# Antibody Fv variants against a Campylobacterales TonB-dependent receptor

The binder covered a surface of β-strands and adjoining loops on a TonB-dependent receptor from Campylobacterales, whose sequence here may represent a single domain. The patch was rich in aspartate and glutamate, interspersed with tyrosines and other ring-bearing or aliphatic side chains.

Target sequence: MKSKPKTNICVIYYNKFDDSFVKSVPIENCTLNDIENVLLNVYPDEKHIQLDENGNEYLSGAYDITPEINKILFEKFGIKIDIENFSCQLEEEYE

Starting antibody Fv: VH: QVQLVQSGAEVKKPGSSVKVSCKASGGRLYYSTFSWVRQAPGQGLEYLGEVVLRFGKPNYNKKFKGRVTITADKSTSTAYMELSSLRSEDTAVYYCARSRKKGPKSLSELAYWGQGTMVTVSS VL: DVVMTQSPLSLPVTLGQPASISCRSSQSLLDSYGDNKLNWFQQRPGQSPRRLIYKASTRASGVPDRFSGSGSGTDFTLKISRVEAEDVGVYYCMQYLEFPLTFGQGTKLEIK

The predicted pose of the binder on its target:
């Protein structure tokens, strides 16, 4: 049974016009449990953390950073995300 | 720029199999869903199934029960669709499409499309 | 399977005039979070489909603002405020609430 490689929860920035990738910025000191709690505030009836075949936890998909999620992320982590000029996603990435 | 490039046209005999490839470039691939849709000549669009690249488990339209296999290769960012036991009514353009999986219950949104692969089944 | 029904199936339009396409589903497409899981696609002659609208009313990146989507539940509409020559093609609605994904029959838009 293989252990999970180390990952970060990241803000992924895309160009609003053509959806091209701009950059990936990890959220410092952010765990899967922290992001699950953020997402449950907006999507309370969903399972945001899934298990792989080895029992390792993963974020179940990419999530749009809506104005509501942006507000919660600012309140909990003190981060400012430019959702006005970019299309932004929450994703789990390997280091 | 997100691009999907599919393998070339194929002519097949009834009873044989075809495997179409779809190579993705550009954009982030980790939570990509690859979908397959076909269009018979002069007809509408019909969904075959999908696979999420990161998780690898496909979901198939039961209409094609046991005849369709959808796979993905993370190392090459390539999805594959294999259709077996071909019939003349399987003659169609086969499209791959791609979107990002958004949330645990999301189905594919078909955000970006490949150029299509013509598969002709004739005796 | 969810049945998607479009009308009209053929839509001749005078250049510069508005166009409207209806799509009806056999069941509600509203999910538990209030999102309508309905997309609109454009297929120009000889080309692959292109996503225009997602979640019933949100324009995809790079789609001109003369395209708009509306509706909720079972009844949806795609509108083109001023038809241009490049808008010729077939338009499809698609539901993505329940697997398998299903499409309307298509509406062929032509300039008369």
């Amino acid at each position: 049974m293989k252990s999970k490689p180390k990952t970060n929860i990241c803000v992924i920035y895309y160009n609003k016009f053509d959806d091209s990738f701009v950059k990936s910025v990890p959220i410092e000191n952010c765990t899967l449990n922290d992001i699950e709690n953020v997402l449950l505030n907006v999507y309370p009836d969903e399972k945001h953390i899934q298990l792989d075949e080895n029992g390792n936890e993963y974020l179940s998909g990419a999530y749009d950073i809506t104005p509501e999620i942006n507000k919660i992320l600012f309140e909990k982590f003190g981060i400012k995300i430019d959702i006005e000029n970019f299309s932004c996603q929450l994703e789990e990435e390997y280091e | 720029q997100v691009q999907l490039v599919q393998s070339g046209a194929e002519v097949k005999k009834p009873g044989s199999s075809v495997k179409v490839s779809c190579k993705a470039s550009g954009g982030r691939l980790y939570y990509s869903t690859f979908s397959w849709v076909r269009q018979a000549p002069g007809q509408g669009l019909e969904y075959l199934g999908e696979v999420v690249l990161r998780f690898g488990k496909p979901n198939y339209n039961k209409k094609f029960k046991g005849r369709v296999t959808i796979t993905a290769d993370k190392s090459t960012s390539t999805a594959y669709m294999e259709l077996s036991s071909l019939r003349s009514e399987d003659t169609a353009v086969y499209y791959c499409a791609r979107s990002r999986k958004k949330g645990p219950k999301s189905l594919s949104e078909l955000a970006y499309w490949g150029q299509g692969t013509m598969v002709t089944v004739s005796s | 399977d969810v049945v998607m029904t479009q009308s009209p199936l053929s839509l001749p339009v005078t250049l510069g005039q508005p166009a409207s396409i209806s799509c009806r589903s056999s069941q509600s497409l509203l999910d538990s979070y209030g999102d309508n899981k309905l997309n609109w696609f454009q297929q120009r002659p000889g080309q692959s489909p292109r996503r225009l609208i997602y979640k019933a009313s949100t324009r995809a990146s790079g789609v001109p603002d003369r395209f708009s989507g509306s509706g909720s539940g079972t009844d949806f509409t795609l509108k083109i405020s001023r038809v241009e020559a490049e808008d010729v093609g077939v338009y499809y609605c698609m539901q993505y609430l329940e697997f398998p994904l299903t499409f309307g029959q298509g509406t062929k838009l032509e300039i008369k």

Nothing was measured at the bench; all structures and effects on binding were model predictions. Residues are numbered sequentially along each chain, not by an antibody scheme. Each design made one replacement in the running best, initially the starting Fv, and was compared with it.

## Light-chain Tyr33Asn

Light-chain Tyr33Asn, in CDR-L1, ranked about level with the start and was not kept. The tyrosine had rested against target Tyr43 and Glu46 and hydrogen-bonded to the backbone of target Asp45. Asparagine retained only the Tyr43 contact, while light-chain Ser61 picked up target Phe17.

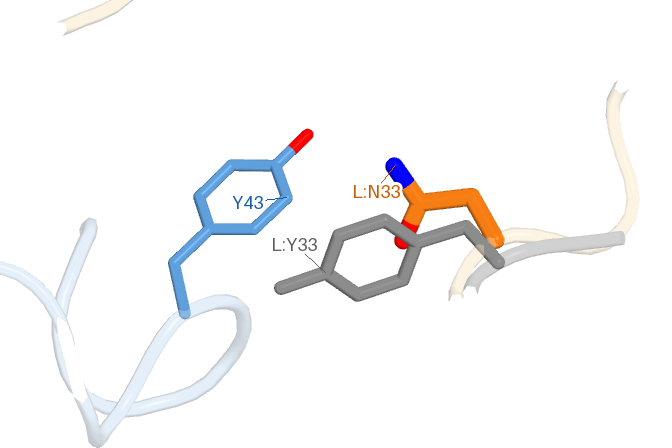
Light-chain Tyr33Asn beside target Tyr43, with the old binder laid onto the new pose, the old side chain gray, the new one orange and the target blue. Each close-up shows one of several predicted models, with close polar atoms joined by dashes; the text goes by what most predictions agree on, which may be fewer bonds.

## Light-chain Tyr33Val

Light-chain Tyr33Val left the modelled interaction essentially unchanged, and the start remained the running best. Valine merely grazed target Tyr43 and gave up the Asp45 and Glu46 contacts, suggesting that these contributed little here.

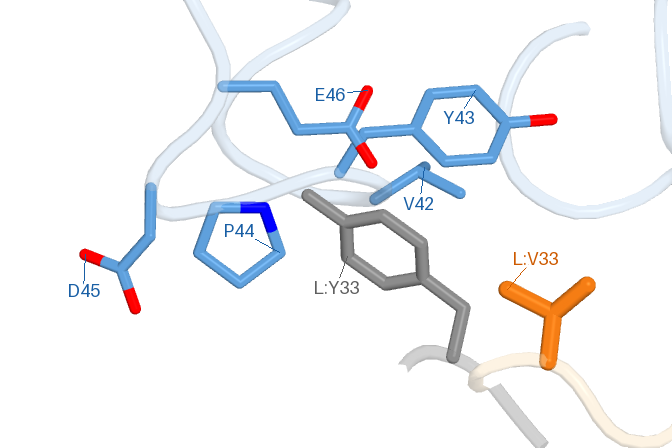
Light-chain Tyr33Val with the target stretch from Val42 to Glu46.

## Light-chain Tyr33Trp

The calculation neither favored nor disfavored light-chain Tyr33Trp, so tyrosine stayed. The larger ring touched target Tyr43, Glu46 and Tyr63, and hydrogen-bonded to Glu46 in place of the Asp45 backbone. Elsewhere, heavy-chain Arg100 gained a salt bridge to target Glu91 and heavy-chain Tyr112 lost its hydrogen bond to target Asp19, among other shifts. Reaching more of the surface brought no net benefit.

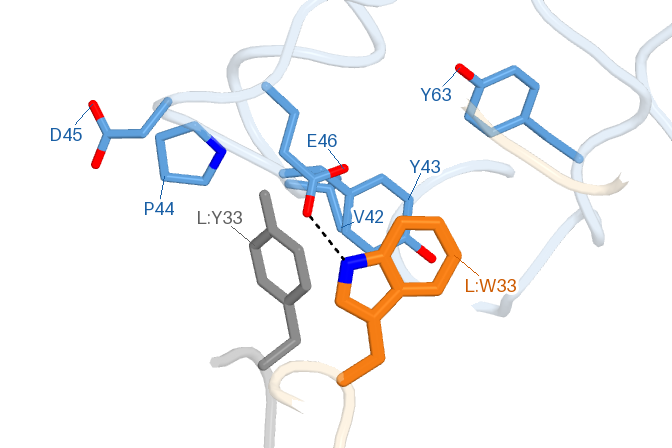
Light-chain Tyr33Trp near target Tyr43, Asp45, Glu46 and Tyr63.

## Heavy-chain Lys102Asn

Heavy-chain Lys102Asn, in CDR-H3, scored below the start and was dropped. Lysine had lain against target Asp64 and formed a salt bridge with it. A short, neutral asparagine cannot pair charges in that way, which may explain the decline, although the variant could not be placed reliably enough to read its contacts.

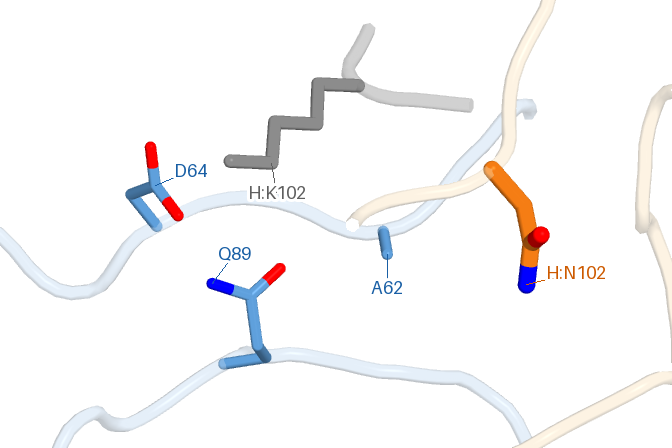
Heavy-chain Lys102Asn laid onto the earlier design's pose, with target Ala62, Asp64 and Gln89.

## Heavy-chain Tyr30Phe

Heavy-chain Tyr30Phe, in CDR-H1, was predicted to boost binding and became the running best. Tyrosine had touched only target Tyr94, whereas phenylalanine also met Tyr58, Glu92 and Glu93. Removing the hydroxyl probably let the ring settle closer without burying a polar group. Heavy-chain Arg54 also gained packing and a hydrogen bond with target Tyr94, and heavy-chain Arg100 bonded to target Tyr14. The gain came despite the loss of heavy-chain Lys102's packing against target Asp64 and of heavy-chain Tyr112's bond to target Asp19.

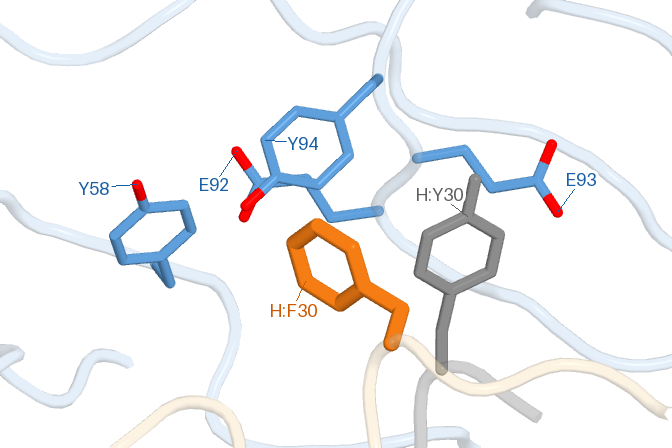
Heavy-chain Tyr30Phe among target Tyr58, Glu92, Glu93 and Tyr94.

## Heavy-chain Arg28Ile

With heavy-chain Arg28Ile, in CDR-H1, the modelled interaction got much weaker, and the replacement was discarded. Arginine had stretched across target Ile12, Tyr14 and Phe21 while forming salt bridges with Glu91 and Glu93. Isoleucine reached only Phe21. Heavy-chain Phe30 also lost target Glu93, and heavy-chain Arg54 no longer leaned on target Tyr94. The site appeared to suit a long side chain that crosses the hydrophobic patch and ends in a positive charge.

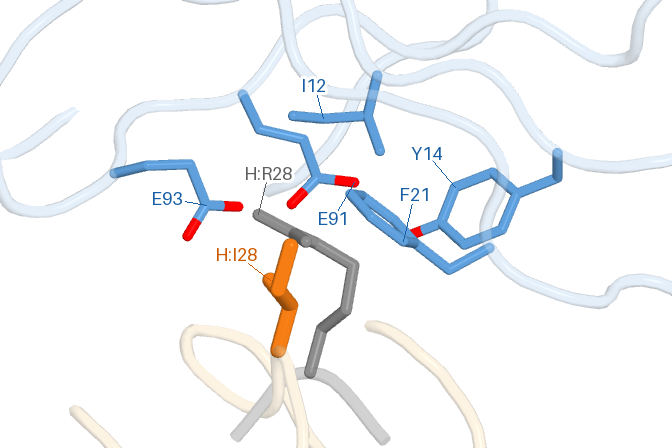
Heavy-chain Arg28Ile with target Ile12, Tyr14, Phe21, Glu91 and Glu93.

## Light-chain Ser61Thr

Light-chain Ser61Thr, in CDR-L2, scored on a par with the running best and was not adopted. Serine had touched target Asp18 and hydrogen-bonded to its backbone. Threonine kept the contact without the bond, which therefore seemed dispensable.

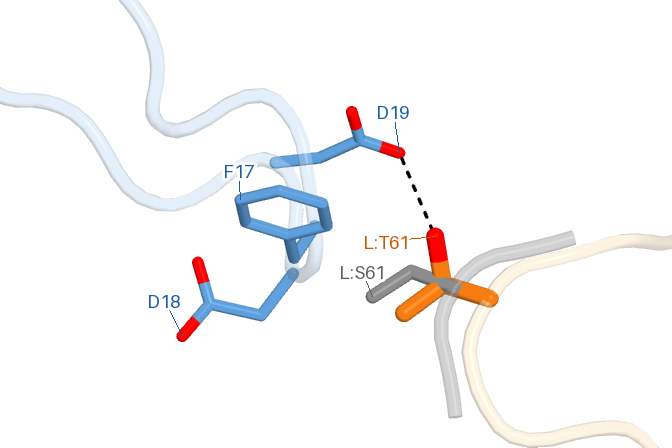
Light-chain Ser61Thr beside target Phe17, Asp18 and Asp19.

## Heavy-chain Arg28Gly

Heavy-chain Arg28Gly was disfavored by the calculation, so arginine stayed. Glycine only brushed target Tyr14 and Phe21 and offered no charge to Glu91 or Glu93. Heavy-chain Arg54 and Phe55 lost some contacts too. This again pointed to a need for length and charge, though the contacts did not clearly explain why isoleucine had cost more than having no side chain.

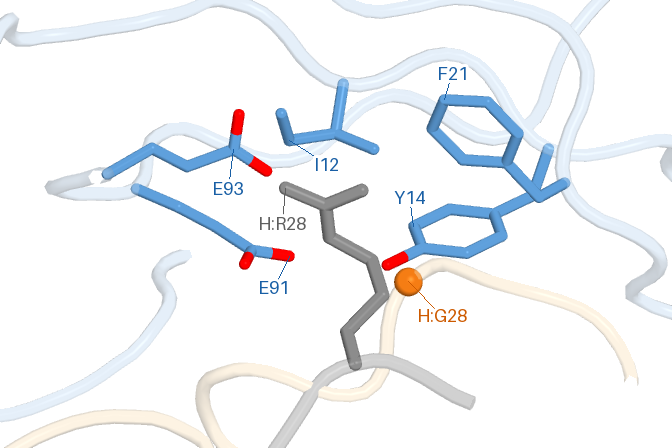
Heavy-chain Arg28Gly with target Ile12, Tyr14, Phe21, Glu91 and Glu93.

## Light-chain Ser32Arg

Predicted binding held steady with light-chain Ser32Arg, in CDR-L1, and the running best was unchanged. Serine had made no lasting contact with the target, and arginine just skimmed target Asp45 and Glu46. Placing a positive charge near acidic residues, without a settled salt bridge, was apparently not enough.

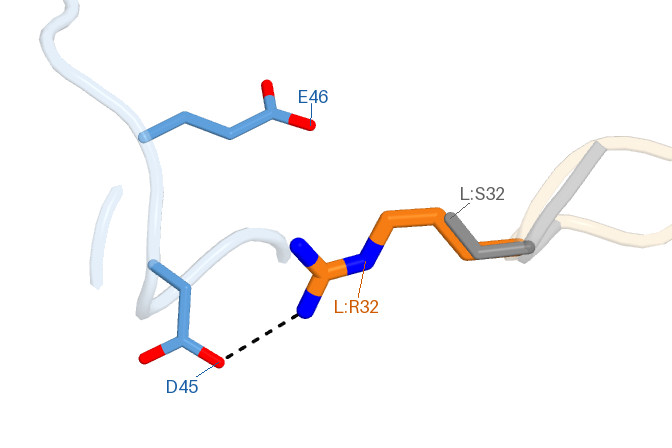
Light-chain Ser32Arg near target Asp45 and Glu46.

## Heavy-chain Tyr31Trp

Heavy-chain Tyr31Trp, in CDR-H1, ranked lower and was set aside. Tyrosine had fitted against target Leu59, Gly61, Ala62 and Glu91, with a hydrogen bond to the Leu59 backbone. Tryptophan kept only Gly61, and neighbouring heavy-chain Phe30 lost target Glu92 and Glu93. The bulkier indole probably could not occupy the same niche or reproduce the bond.

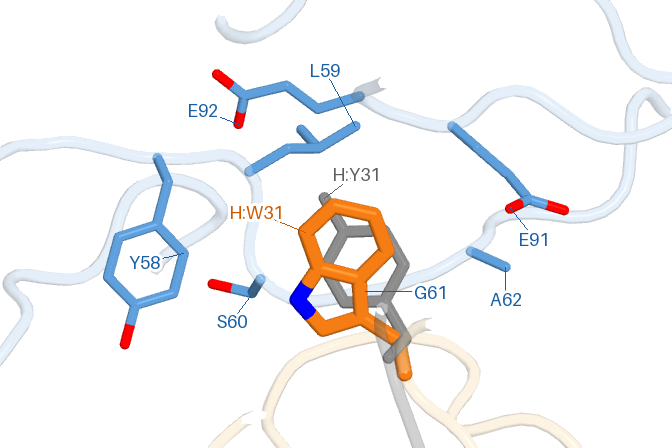
Heavy-chain Tyr31Trp with target Tyr58 through Ala62, Glu91 and Glu92.

## Heavy-chain Phe55Val

Heavy-chain Phe55Val, in CDR-H2, was predicted to diminish binding and was not retained. The phenyl ring had covered target Gln50, Leu51, Asp52, Tyr58 and Ser60. Valine met only Tyr58, and heavy-chain Arg54 lost its packing against target Tyr94. Though still hydrophobic, valine seemed too small to span this surface.

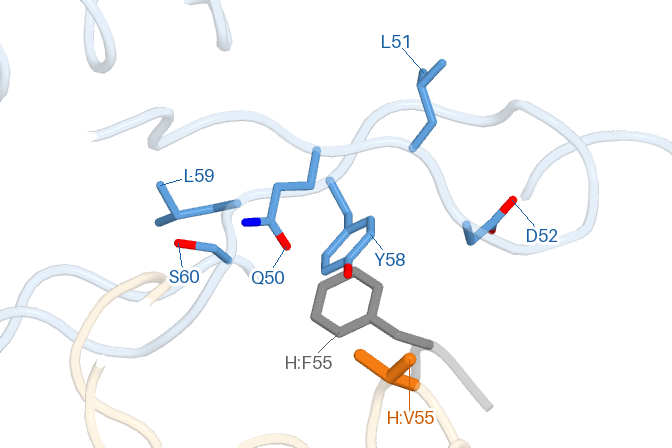
Heavy-chain Phe55Val with target Gln50, Leu51, Asp52, Tyr58 and Ser60.

## Heavy-chain Gly103Ile

The design carrying heavy-chain Gly103Ile, in CDR-H3, scored below the running best, so glycine stayed. Glycine had formed a backbone-to-backbone hydrogen bond with target Ala62, which isoleucine scarcely reached. Heavy-chain Lys102 bonded to that backbone instead, while heavy-chain Arg100 lost its bond to target Tyr14 and paired with target Asp19. These shifts suggested that a branched side chain forced the loop into a less favorable alignment.

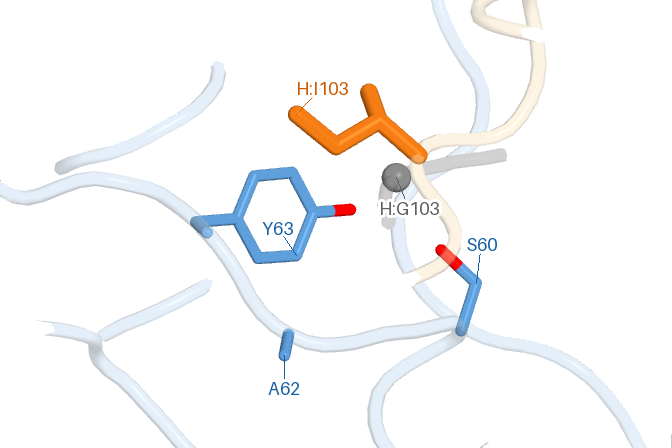
Heavy-chain Gly103Ile beside target Ser60, Ala62 and Tyr63.

## Heavy-chain Tyr31Asn

The calculation strongly disfavored heavy-chain Tyr31Asn, which was discarded. No dependable pose emerged, so the new contacts were unknown. Asparagine presumably lacked both the ring to cover target Gly61 and Ala62 and the reach to bond with the Leu59 backbone. Together with the tryptophan result, this implied a close fit to tyrosine's size and shape.

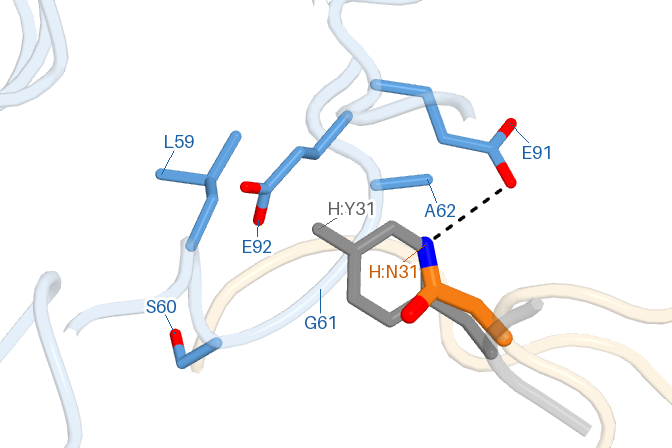
Heavy-chain Tyr31Asn with target Leu59 through Ala62, Glu91 and Glu92.

## Heavy-chain Arg100Lys

The modelled interaction got stronger with heavy-chain Arg100Lys, in CDR-H3, which joined Tyr30Phe in the running best. Lysine preserved arginine's hydrogen bond to target Tyr14 and salt bridge to Glu91, and added a hydrogen bond to Gln89 and contact with Ala62. Heavy-chain Arg28 gave up its own bridge to target Glu91. The compact ammonium group may have fitted among these partners better than the broad guanidinium.

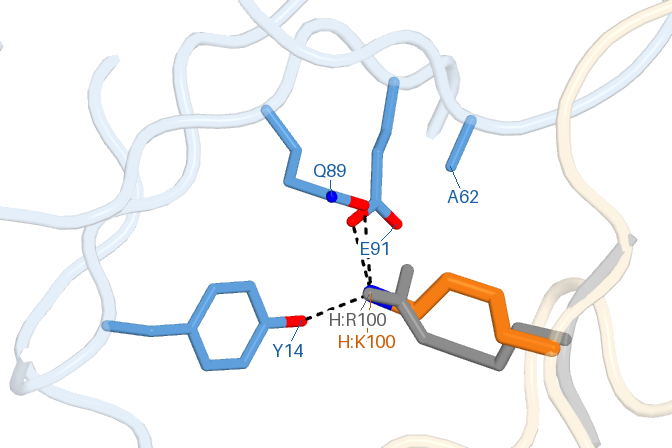
Heavy-chain Arg100Lys among target Tyr14, Ala62, Gln89 and Glu91.

## Heavy-chain Thr33Ile

Heavy-chain Thr33Ile, in CDR-H1, ranked higher and was carried forward. Neither side chain touched the target consistently, although heavy-chain Pro104 exchanged target Lys47 for Tyr43. The contacts did not explain the gain; an indirect effect on loop packing was one possibility.

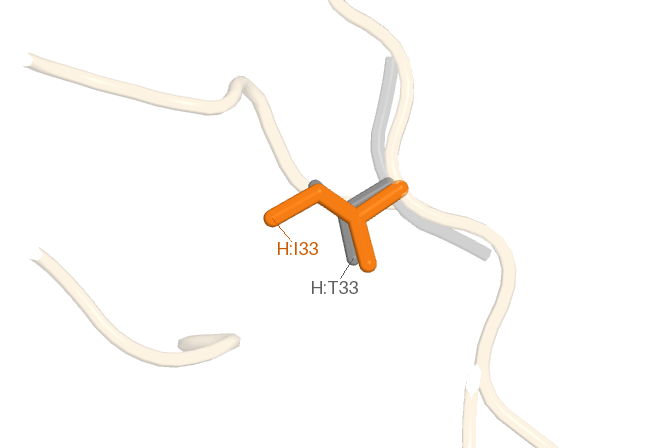
Heavy-chain Thr33Ile, with no target residue near enough to be drawn.

## Light-chain Tyr33Leu

Light-chain Tyr33Leu scored below the running best and was not kept. By this stage the tyrosine touched only target Tyr43, and leucine made no persistent contact. That loss alone was an incomplete explanation, since valine had nearly abandoned Tyr43 without penalty. The intervening heavy-chain replacements may have made the position more sensitive.

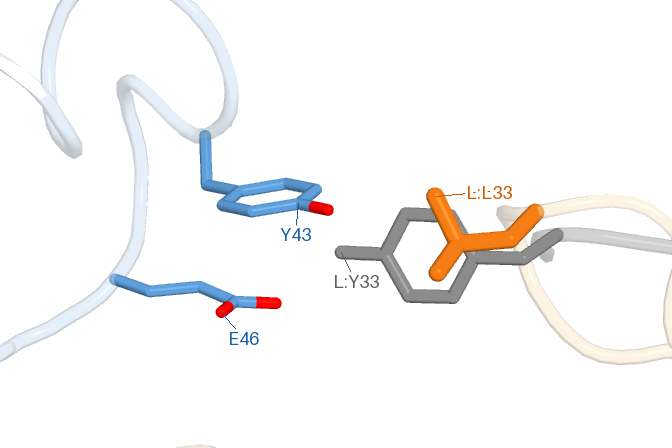
Light-chain Tyr33Leu near target Tyr43 and Glu46.

## Heavy-chain Tyr30Phe/Thr33Ile/Arg100Lys

The best design overall carried heavy-chain Tyr30Phe/Thr33Ile/Arg100Lys and an unchanged light chain. It ranked far higher than the start, and its interface was predicted with confidence.

Final antibody Fv: VH: QVQLVQSGAEVKKPGSSVKVSCKASGGRLFYSIFSWVRQAPGQGLEYLGEVVLRFGKPNYNKKFKGRVTITADKSTSTAYMELSSLRSEDTAVYYCARSKKKGPKSLSELAYWGQGTMVTVSS VL: DVVMTQSPLSLPVTLGQPASISCRSSQSLLDSYGDNKLNWFQQRPGQSPRRLIYKASTRASGVPDRFSGSGSGTDFTLKISRVEAEDVGVYYCMQYLEFPLTFGQGTKLEIK

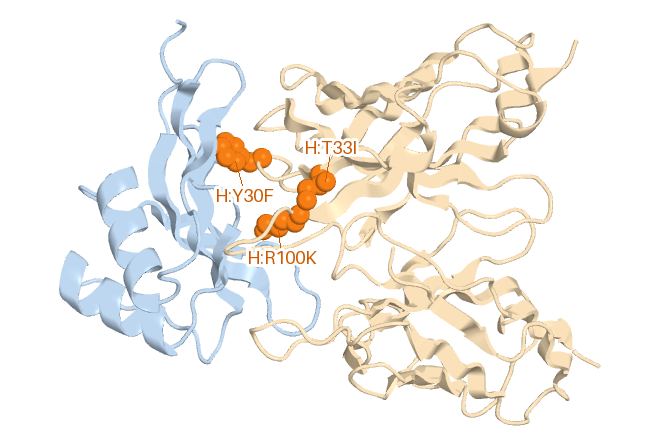
The whole final complex, with the target pale blue, the binder pale orange and the side chains of heavy-chain Tyr30Phe/Thr33Ile/Arg100Lys as orange spheres.

## What the predictions favored on this surface

The heavy chain carried the modelled interface, and the predictions favored a particular aromatic side chain at each of several sites. Heavy-chain position 30 preferred phenylalanine to tyrosine against target Tyr58 and Glu92 through Tyr94. Heavy-chain position 31 preferred tyrosine, which in the final design bonded to the backbones of target Leu59 and Glu92. Heavy-chain position 55 did better with a phenyl ring than with valine.

Positive charge was favored where it had a definite partner: heavy-chain Arg28 with target Glu93, heavy-chain Lys100 with target Glu91, and heavy-chain Lys102 with target Asp64. Glycine suited heavy-chain position 103, where the loop met the backbone of target Ala62, and isoleucine was favored at heavy-chain position 33 without steady contact. Heavy-chain Arg54, Lys74, Lys101 and Pro104 also engaged the target but were never varied.

The predictions argued against replacing heavy-chain Arg28 or Lys102 with shorter neutral residues, resizing heavy-chain Tyr31, shrinking heavy-chain Phe55, or adding bulk at heavy-chain Gly103. The light-chain replacements offered no gain, and leucine at light-chain position 33 was best avoided alongside the final heavy chain.